# Side-chain replacements in a minibinder for a MarR family regulator

The starting design was a helical minibinder of 73 residues, modelled against a MarR family winged helix-turn-helix transcriptional regulator from Bacillaceae.

Target sequence: MKKKTVDLFEFIHTMGIFDGLTMQKWNRKFKYNLGITPIIVLSHLSQYERLRGVELADKLELTPGAITNITNKLYEKKLISRTTDPNNRRSNYYSLEEEGLKVLKEAIRVGREMQLDIVEILTIEEQEQMLNIYKKINKALSTER

Starting binder: GMDPKAIEKARTALSKMEEYLDSGGKSLTRDELAAQALEAYMFFKEASRGGYEDEPEVKELRARRQNVQRRFA

Computed backbone of the complex, before any changes:
């Protein structure tokens, strides 16, 4: 009884269900057929004139192969431009296109709408509890440095 | 795409969870079951982060996870 964690399976299982349901909701609301990580790539490109594939891989903590797959998809959708680095033929520079910026803005709008929809499922008391739980966890993780 | 070894680890984790259900809870301890659930969870997080959700093998495993989730309900 006392000093026991919640059933770890139930906790992990529940998180998996939540992730699946939120992904389904995202796919219904966001019509550009892009996952979250491609959107984050667009966001980084909105902050810089251009970035190399290795810089994207480093910023996102992804493999070079994963970055290549994502940037190919974005390029095919005409959301980013791609030029070969004249000093390194195996390297490309990527920049955000105007259509890519429009897609990013829509992703941000949909993302905020979804966050509000989820929070509004909760009572005011539950919202306060969730906020306090996140603050407690954030404090603990911050002090582990 | 997704690392073939990661796909096989996720497939194994789902199979062990299915066996747990089929055996009436006798094939694994609760802690071992949690470890399999974590392996599956991490796989789908990585697939989402990497943008691999539309790959045939990932879609197949997602369908199996949805069925496992239903059986645990």
């Amino acid at each position: 009884m006392k000093k026991k964690t919640v059933d770890l399976f139930e906790f992990i299982h529940t998180m998996g269900i939540f992730d699946g349901l939120t992904m389904q909701k995202w796919n219904r609301k966001f019509k550009y057929n892009l996952g979250i990580t491609p959107i984050i790539v667009l966001s980084h490109l909105s902050q810089y004139e251009r970035l190399r594939g290795v810089e994207l891989a480093d910023k996102l903590e992804l493999t070079p192969g994963a970055i290549t797959n994502i940037t190919n998809k974005l390029y095919e959708k005409k959301l980013i431009s791609r030029t070969t680095d004249p000093n390194n033929r195996r390297s490309n520079y990527y920049s955000l296109e105007e259509e890519g910026l429009k897609v990013l803005k829509e992703a941000i709008r949909v993302g905020r709408e979804m966050q509000l929809d989820i929070v509004e499922i909760l009572t005011i008391e539950e919202q306060e509890q969730m906020l306090n739980i996140y603050k407690k966890i954030n404090k603990a993780l911050s002090t582990e440095r | 795409g997704m690392d073939p070894k990661a796909i096989e680890k996720a497939r194994t984790a789902l199979s062990k969870m299915e066996e747990y259900l089929d055996s009436g809870g006798k094939s694994l301890t609760r802690d071992e079951l949690a470890a399999q659930a974590l392996e599956a969870y991490m796989f789908f997080k990585e697939a989402s982060r990497g943008g691999y959700e539309d790959e045939p093998e990932v879609k197949e495993l997602r369908a199996r996870r949805q069925n496992v989730q239903r059986r645990f309900a």

The binder's second helix lay along a helix near the target's N-terminus. Binder Leu33, Ala34, Ala37 and Leu38 covered the hydrophobic patch of target Leu8, Phe9 and Ile12, flanked by salt bridges from binder Arg30 to target Asp7 and from binder Lys45 to target Asp19. From the third helix, binder Gln69 and Phe72 closed around target His13.

All structures, and every gain, loss or lack of change described here, were computed rather than measured. Each variant was built from and compared with the best design so far, called the parent.

## 1. Binder positions 34, 37, 49 and 72

Changing alanine 34 to aspartate, alanine 37 to arginine, arginine 49 to asparagine and phenylalanine 72 to arginine was predicted to be very harmful. No reliable complex emerged. Ala34, Ala37 and Phe72 had all touched target Phe9, so surrounding that ring with charges was a plausible cause, although no single replacement could be blamed.

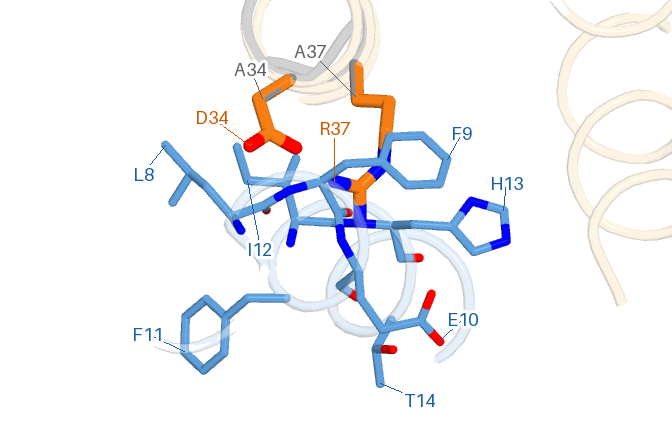
Alanine 37 to arginine and alanine 34 to aspartate, overlaid on the parent's pose beside target Leu8 to Thr14, with old side chains gray, new ones orange and target residues blue. Each close-up shows one of several predicted models, with close polar atoms joined by dashes; a bond that most other predictions lack is treated as absent in the text.

## 2. Binder position 33

Leucine 33 to phenylalanine was predicted to be severely harmful, and left the binding orientation uncertain. Leu33, in the second helix, had rested against target Phe9. The replacement kept the position hydrophobic, which suggested that the broad, rigid ring was the wrong shape for the space.

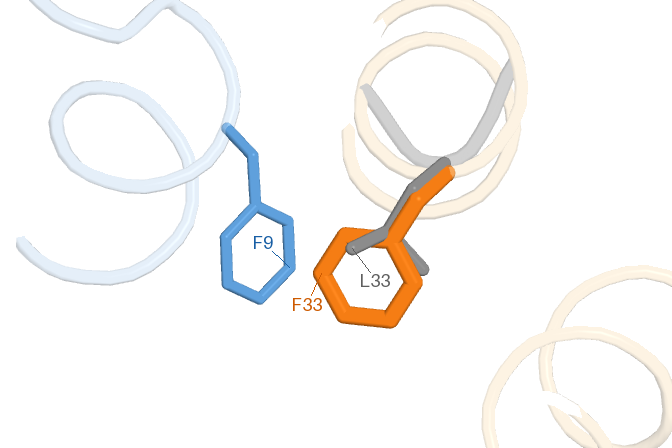
Leucine 33 to phenylalanine, overlaid on the parent's pose near target Phe9.

## 3. Binder position 72

The prediction for phenylalanine 72 to aspartate was also very harmful, with no dependable placement of the binder. Phe72 had reached from the third helix to target Phe9 and His13. A short carboxylate offers little nonpolar surface to such rings and is costly to remove from water, which probably explained the loss.

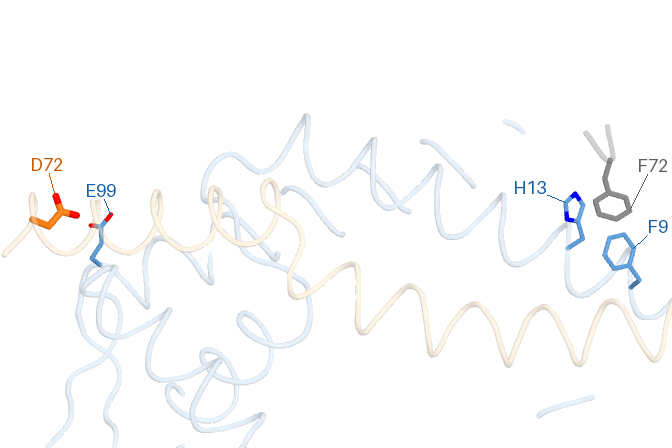
Phenylalanine 72 to aspartate, overlaid on the parent's pose with target Phe9, His13 and Glu99.

## 4. Binder position 41

Tyrosine 41 to tryptophan was predicted to be helpful, and this variant became the parent. Like tyrosine, tryptophan combines a flat surface with a hydrogen-bond donor. It kept the packing against target Met15 and the hydrogen bond to target Asp19, while giving up target Gly16.

Elsewhere, binder Arg30 gained a salt bridge to target Glu10, and the backbone of binder Gly50 and Gly51 hydrogen-bonded to target Asn69. The benefit may therefore have come from a small resettling of the whole binder.

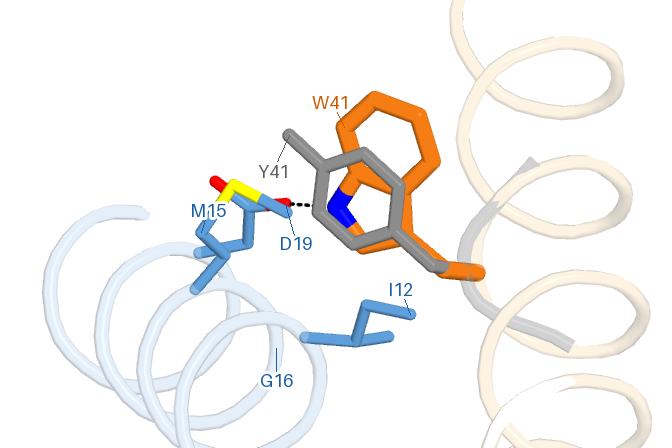
Tyrosine 41 to tryptophan beside target Ile12, Met15, Gly16 and Asp19.

## 5. Binder position 34

Alanine 34 to valine proved very harmful in the prediction. Valine still touched target Leu8 and Phe9, but binder Arg30 lost its salt bridge to target Glu10. Valine branches right beside the backbone and is a poorer helix former than alanine, so it may have disturbed a close fit.

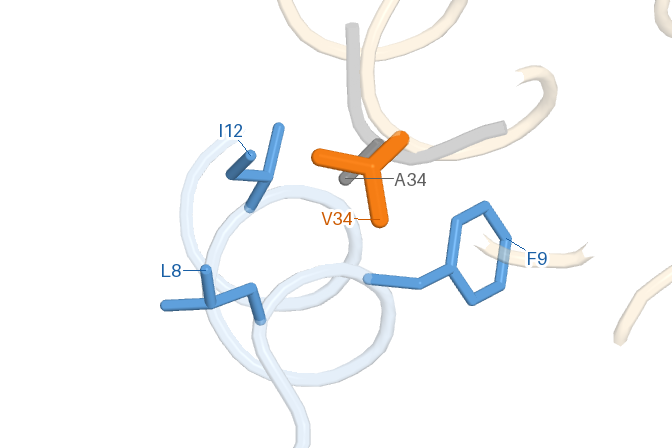
Alanine 34 to valine with target Leu8, Phe9 and Ile12.

## 6. Binder position 37

A harmful effect was predicted for alanine 37 to leucine. The longer side chain kept target Phe9 and Ile12 and also reached target His13. However, binder Arg30 parted from target Glu10, and binder Gln69 from target Ile17. Extra bulk in the middle of the interface seemed to push its neighbours away.

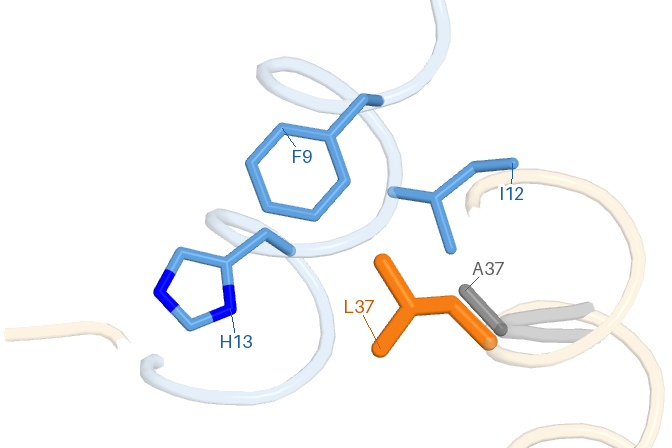
Alanine 37 to leucine with target Phe9, Ile12 and His13.

## 7. Binder position 50

Glycine 50 to valine was predicted to be harmless but no improvement, so the parent was kept. At this end of the second helix, a backbone hydrogen bond to target Asn69 gave way to packing against target Ala66. Binder Arg49 also lost its hydrogen bond to the backbone of target Leu60. The new nonpolar contact may have roughly offset the polar losses.

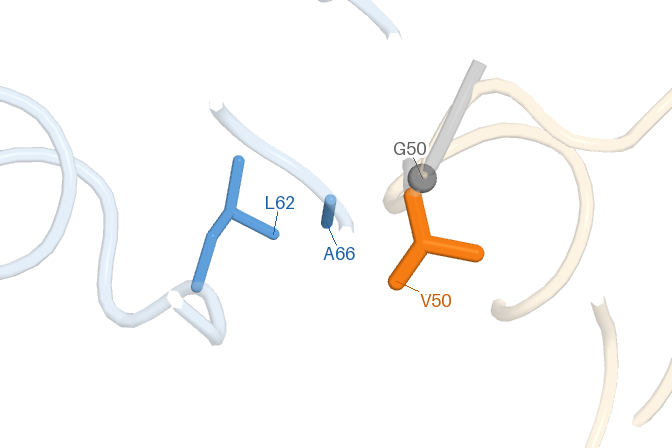
Glycine 50 to valine near target Leu62 and Ala66.

## 8. Binder position 30

Arginine 30 to serine came out as harmful in the prediction. Arginine had packed against target Asp7 and Phe9 and formed salt bridges with target Asp7 and Glu10. Serine only grazed Asp7, evidently lacking the reach and the positive charge that suited this acidic edge.

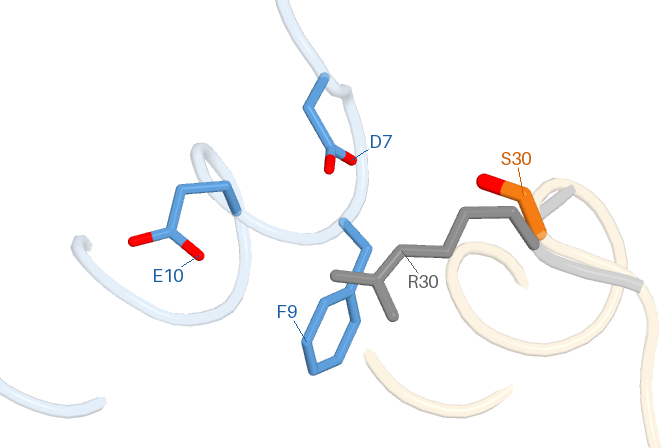
Arginine 30 to serine with target Asp7, Phe9 and Glu10.

## 9. Binder position 48

For serine 48 to glutamate, the predicted effect was helpful, and the replacement joined Trp41 in the new parent. The backbone hydrogen bond to target Thr37 remained, and the longer side chain now lay against target Ile36. No salt bridge appeared, so the gain may have reflected added packing and glutamate's greater preference for helices.

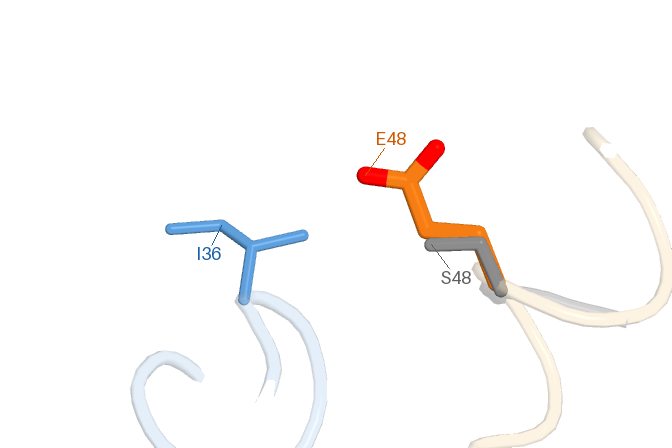
Serine 48 to glutamate beside target Ile36.

## 10. Binder positions 25, 30, 46 and 72

Together, glycine 25 to serine, arginine 30 to aspartate, glutamate 46 to tyrosine and phenylalanine 72 to leucine were predicted to be very harmful. The complex could not be modelled with confidence. Gly25 and Glu46 had made no lasting contact with the target. Aspartate at position 30 would face the like charges of target Asp7 and Glu10, and leucine removed the ring beside target Phe9 and His13, but these effects could not be separated.

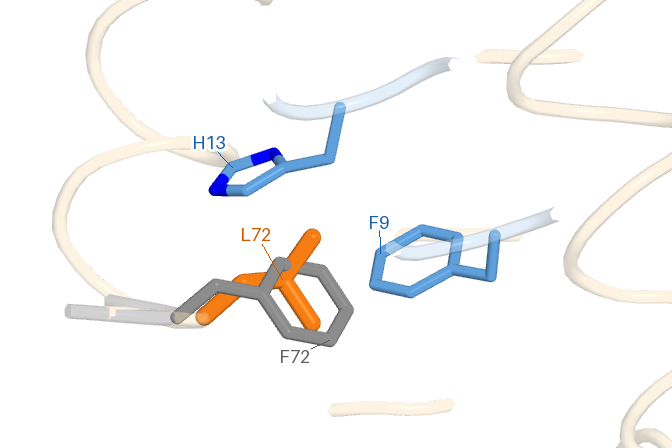
Phenylalanine 72 to leucine with target Phe9 and His13.

## 11. Binder position 49

Arginine 49 to phenylalanine was predicted to be harmful. Arginine had hydrogen-bonded to the backbone of target Leu60 and Glu61 and packed against target Leu62. Phenylalanine, whose side chain has no donor, kept only the bond from its own backbone to target Thr37. Binder Trp41 also lost its packing against target Met15.

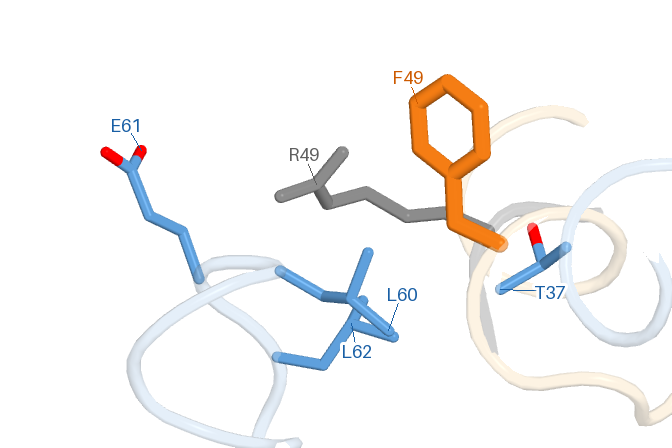
Arginine 49 to phenylalanine with target Thr37, Leu60, Glu61 and Leu62.

## 12. Binder position 30

Arginine 30 to serine, now in the parent carrying Glu48, was predicted to be very harmful. This time no trustworthy complex was obtained. The result again pointed to the pairing with target Asp7 and Glu10 as an anchor, though the contacts did not explain why the penalty was larger.

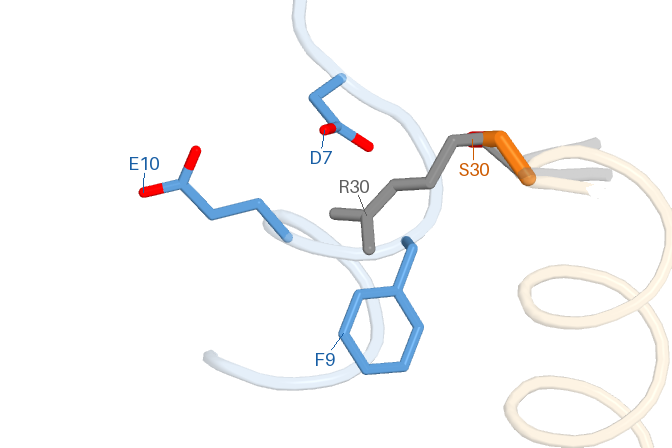
Arginine 30 to serine beside target Asp7, Phe9 and Glu10.

## 13. Binder position 38

Leucine 38 to tryptophan had a strongly harmful predicted effect, leaving the binder without a well-defined position. Leu38 had packed against target Ile12, roughly a helical turn from binder Trp41. There was probably too little room for another large ring.

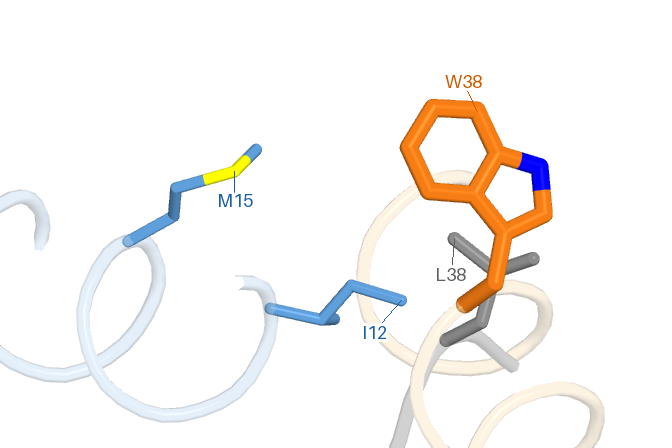
Leucine 38 to tryptophan near target Ile12 and Met15.

## 14. Binder positions 16, 23, 34 and 49

The combination of lysine 16 to alanine, serine 23 to threonine, alanine 34 to glycine and arginine 49 to tyrosine was predicted to be harmful. The first two positions, in the first helix, stayed clear of the target. Glycine hardly reached target Leu8 and Phe9. Tyrosine packed against target Thr37 and Leu62 and hydrogen-bonded to the backbone of target Leu60, but missed Glu61.

Binder Trp41 gained contact with target Ile12, while binder Glu48 lost its backbone bond to target Thr37. Either Gly34 or Tyr49 could have accounted for the decline.

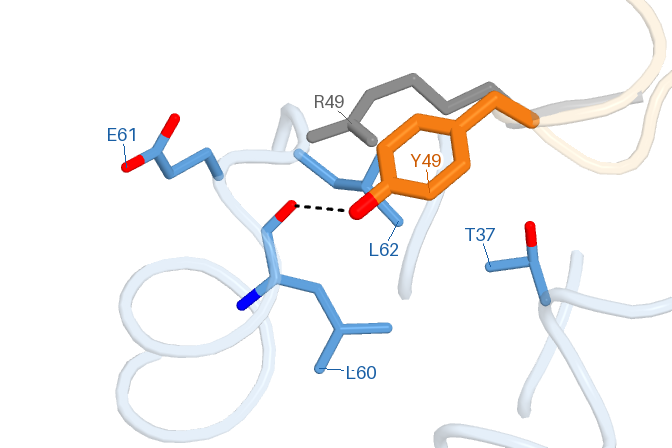
Arginine 49 to tyrosine with target Thr37, Leu60, Glu61 and Leu62.

## 15. Binder position 54

Aspartate 54 to glycine was predicted to be essentially neutral and was not carried forward. This loop residue lost its salt bridge to target Lys73, and binder Arg30 lost its bridge to target Glu10. Charge pairs exposed to water often contribute little. The result also suggested that losing the Glu10 bridge could not alone explain the penalties in variants 5 and 6.

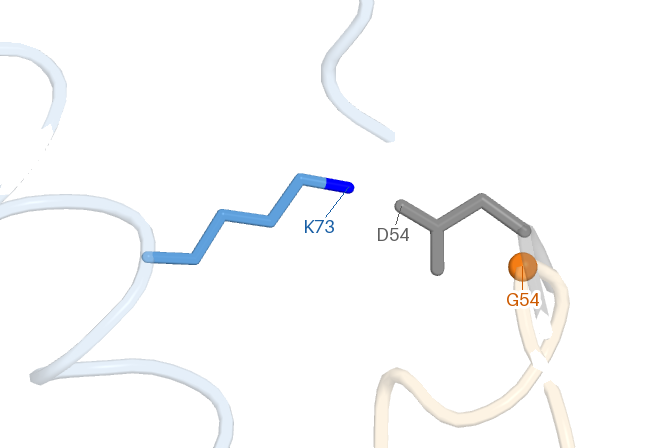
Aspartate 54 to glycine near target Lys73.

## 16. Binder positions 33, 41, 50 and 52

Replacing leucine 33 with valine, tryptophan 41 with arginine, glycine 50 with alanine and tyrosine 52 with phenylalanine was predicted to be harmful. Val33 still met target Phe9, and Arg41 packed against target Met15 and Gly16 while forming a salt bridge with target Asp19. Ala50 traded a backbone bond to target Asn69 for glancing contacts, and Phe52 added target Ala66 to its contact with Asn69.

Binder Glu48 gained target Met23 but lost its backbone bond to target Thr37. These mixed changes did not identify a cause.

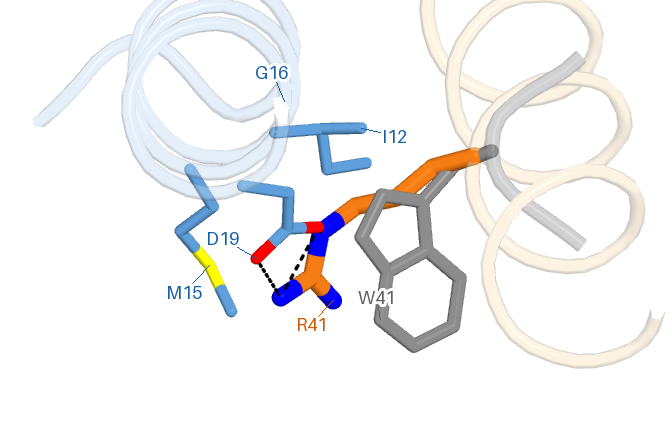
Tryptophan 41 to arginine with target Ile12, Met15, Gly16 and Asp19.

## 17. Binder position 49

Arginine 49 to tryptophan was harmful, according to the prediction. The indole packed against target Ile40, Leu60 and Leu62, and the hydrogen bonds to target Thr37 and the Leu60 backbone survived. As with phenylalanine and tyrosine, the bond to the target Glu61 backbone disappeared. Arginine's flexible, positively charged set of donors appeared to suit these carbonyls better than any ring tried.

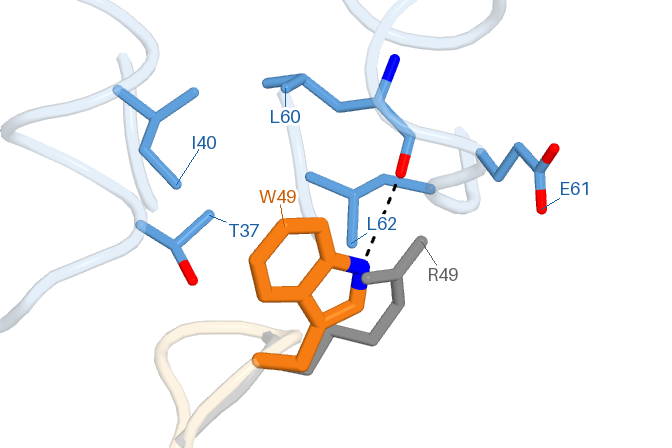
Arginine 49 to tryptophan with target Thr37, Ile40, Leu60, Glu61 and Leu62.

## 18. Binder position 34

Alanine 34 to leucine was predicted to be harmful. Leucine kept target Leu8 and Phe9 and reached target Ile12, but binder Ala37 lost its own contact with Ile12. The penalty was milder than for the smaller valine, suggesting that shape near the backbone mattered as well as volume.

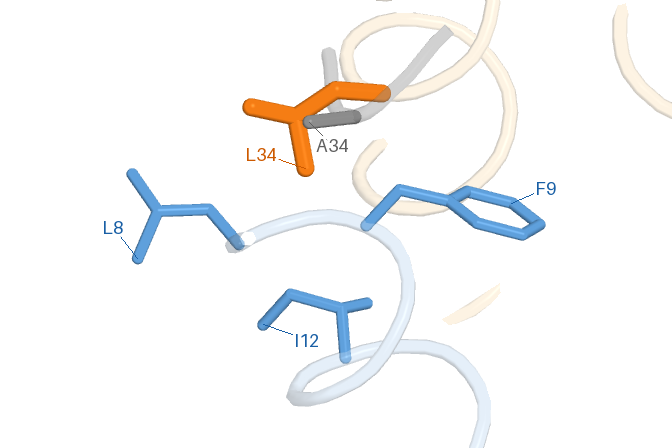
Alanine 34 to leucine with target Leu8, Phe9 and Ile12.

## 19. Binder positions 15, 41, 50 and 51

Serine 15 to aspartate, tryptophan 41 to tyrosine, glycine 50 to alanine and glycine 51 to aspartate were jointly predicted to be helpful, and all were kept. Asp15 made no steady contact with the target. The restored Tyr41 packed against target Met15, Gly16 and Asp19 and hydrogen-bonded to Asp19.

Ala50 and Asp51 gave up the glycines' backbone bonds, to target Asn69 and, for position 51, target Lys73. Instead, Ala50 brushed target Leu62, Ala66 and Ile70, while Asp51 packed against target Pro38 and Ile70 and formed a salt bridge with Lys73. Binder Tyr52 gained contact with target Ala66. A better-seated loop was a plausible explanation, but no replacement was tested alone in this parent.

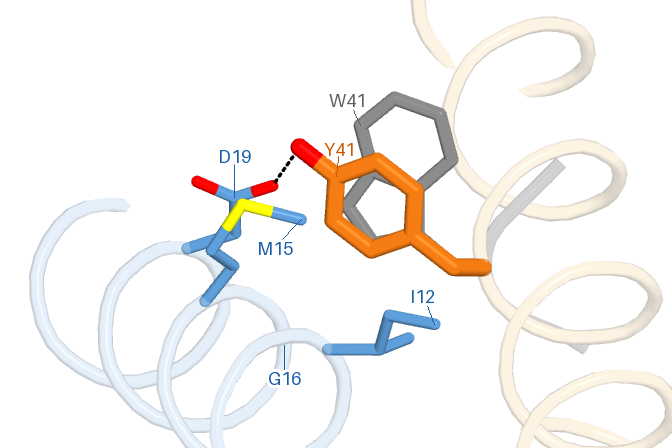
Tryptophan 41 to tyrosine with target Ile12, Met15, Gly16 and Asp19.

## The final design and what the target favors

Variant 19 was the best design overall, with a confidently modelled interface and a large predicted improvement over the start. It differed from the starting binder at Asp15, Glu48, Ala50 and Asp51.

Final binder: GMDPKAIEKARTALDKMEEYLDSGGKSLTRDELAAQALEAYMFFKEAERADYEDEPEVKELRARRQNVQRRFA

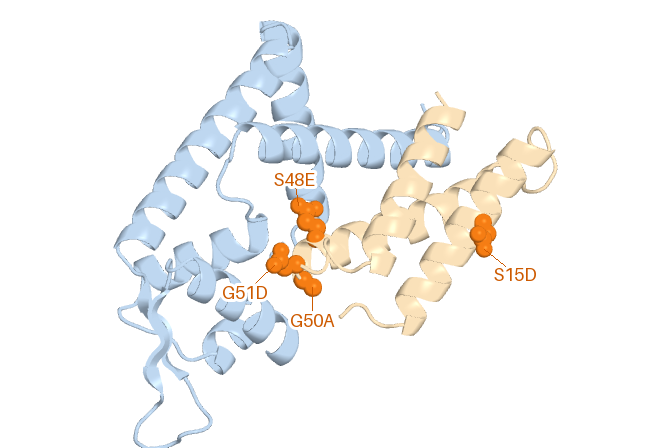
The final complex, with the target pale blue, the binder pale orange and the side chains that differ from the start shown as orange spheres.

The predictions favored a closely fitted nonpolar cover for target Leu8, Phe9, Ile12 and His13: alanine at binder positions 34 and 37, leucine at 33 and 38, and phenylalanine at 72. Around it, they favored arginine at binder position 30 for target Asp7 and Glu10, and arginine at 49 for the backbone of target Leu60 and Glu61. An aromatic hydrogen-bond donor at binder position 41, either tyrosine or tryptophan, suited target Met15 and Asp19.

The gains came outside the hydrophobic core. Glutamate was favored over serine at binder position 48, and finished against target Met23. Aspartate at binder position 51, facing target Lys73, was supported only as part of a combination, and positions 50 and 54 tolerated the single replacements tried. The changes to avoid, by these predictions, were added bulk at binder positions 33, 34, 37 and 38, charged residues in the cover over target Phe9, and the loss of Arg30 or Arg49.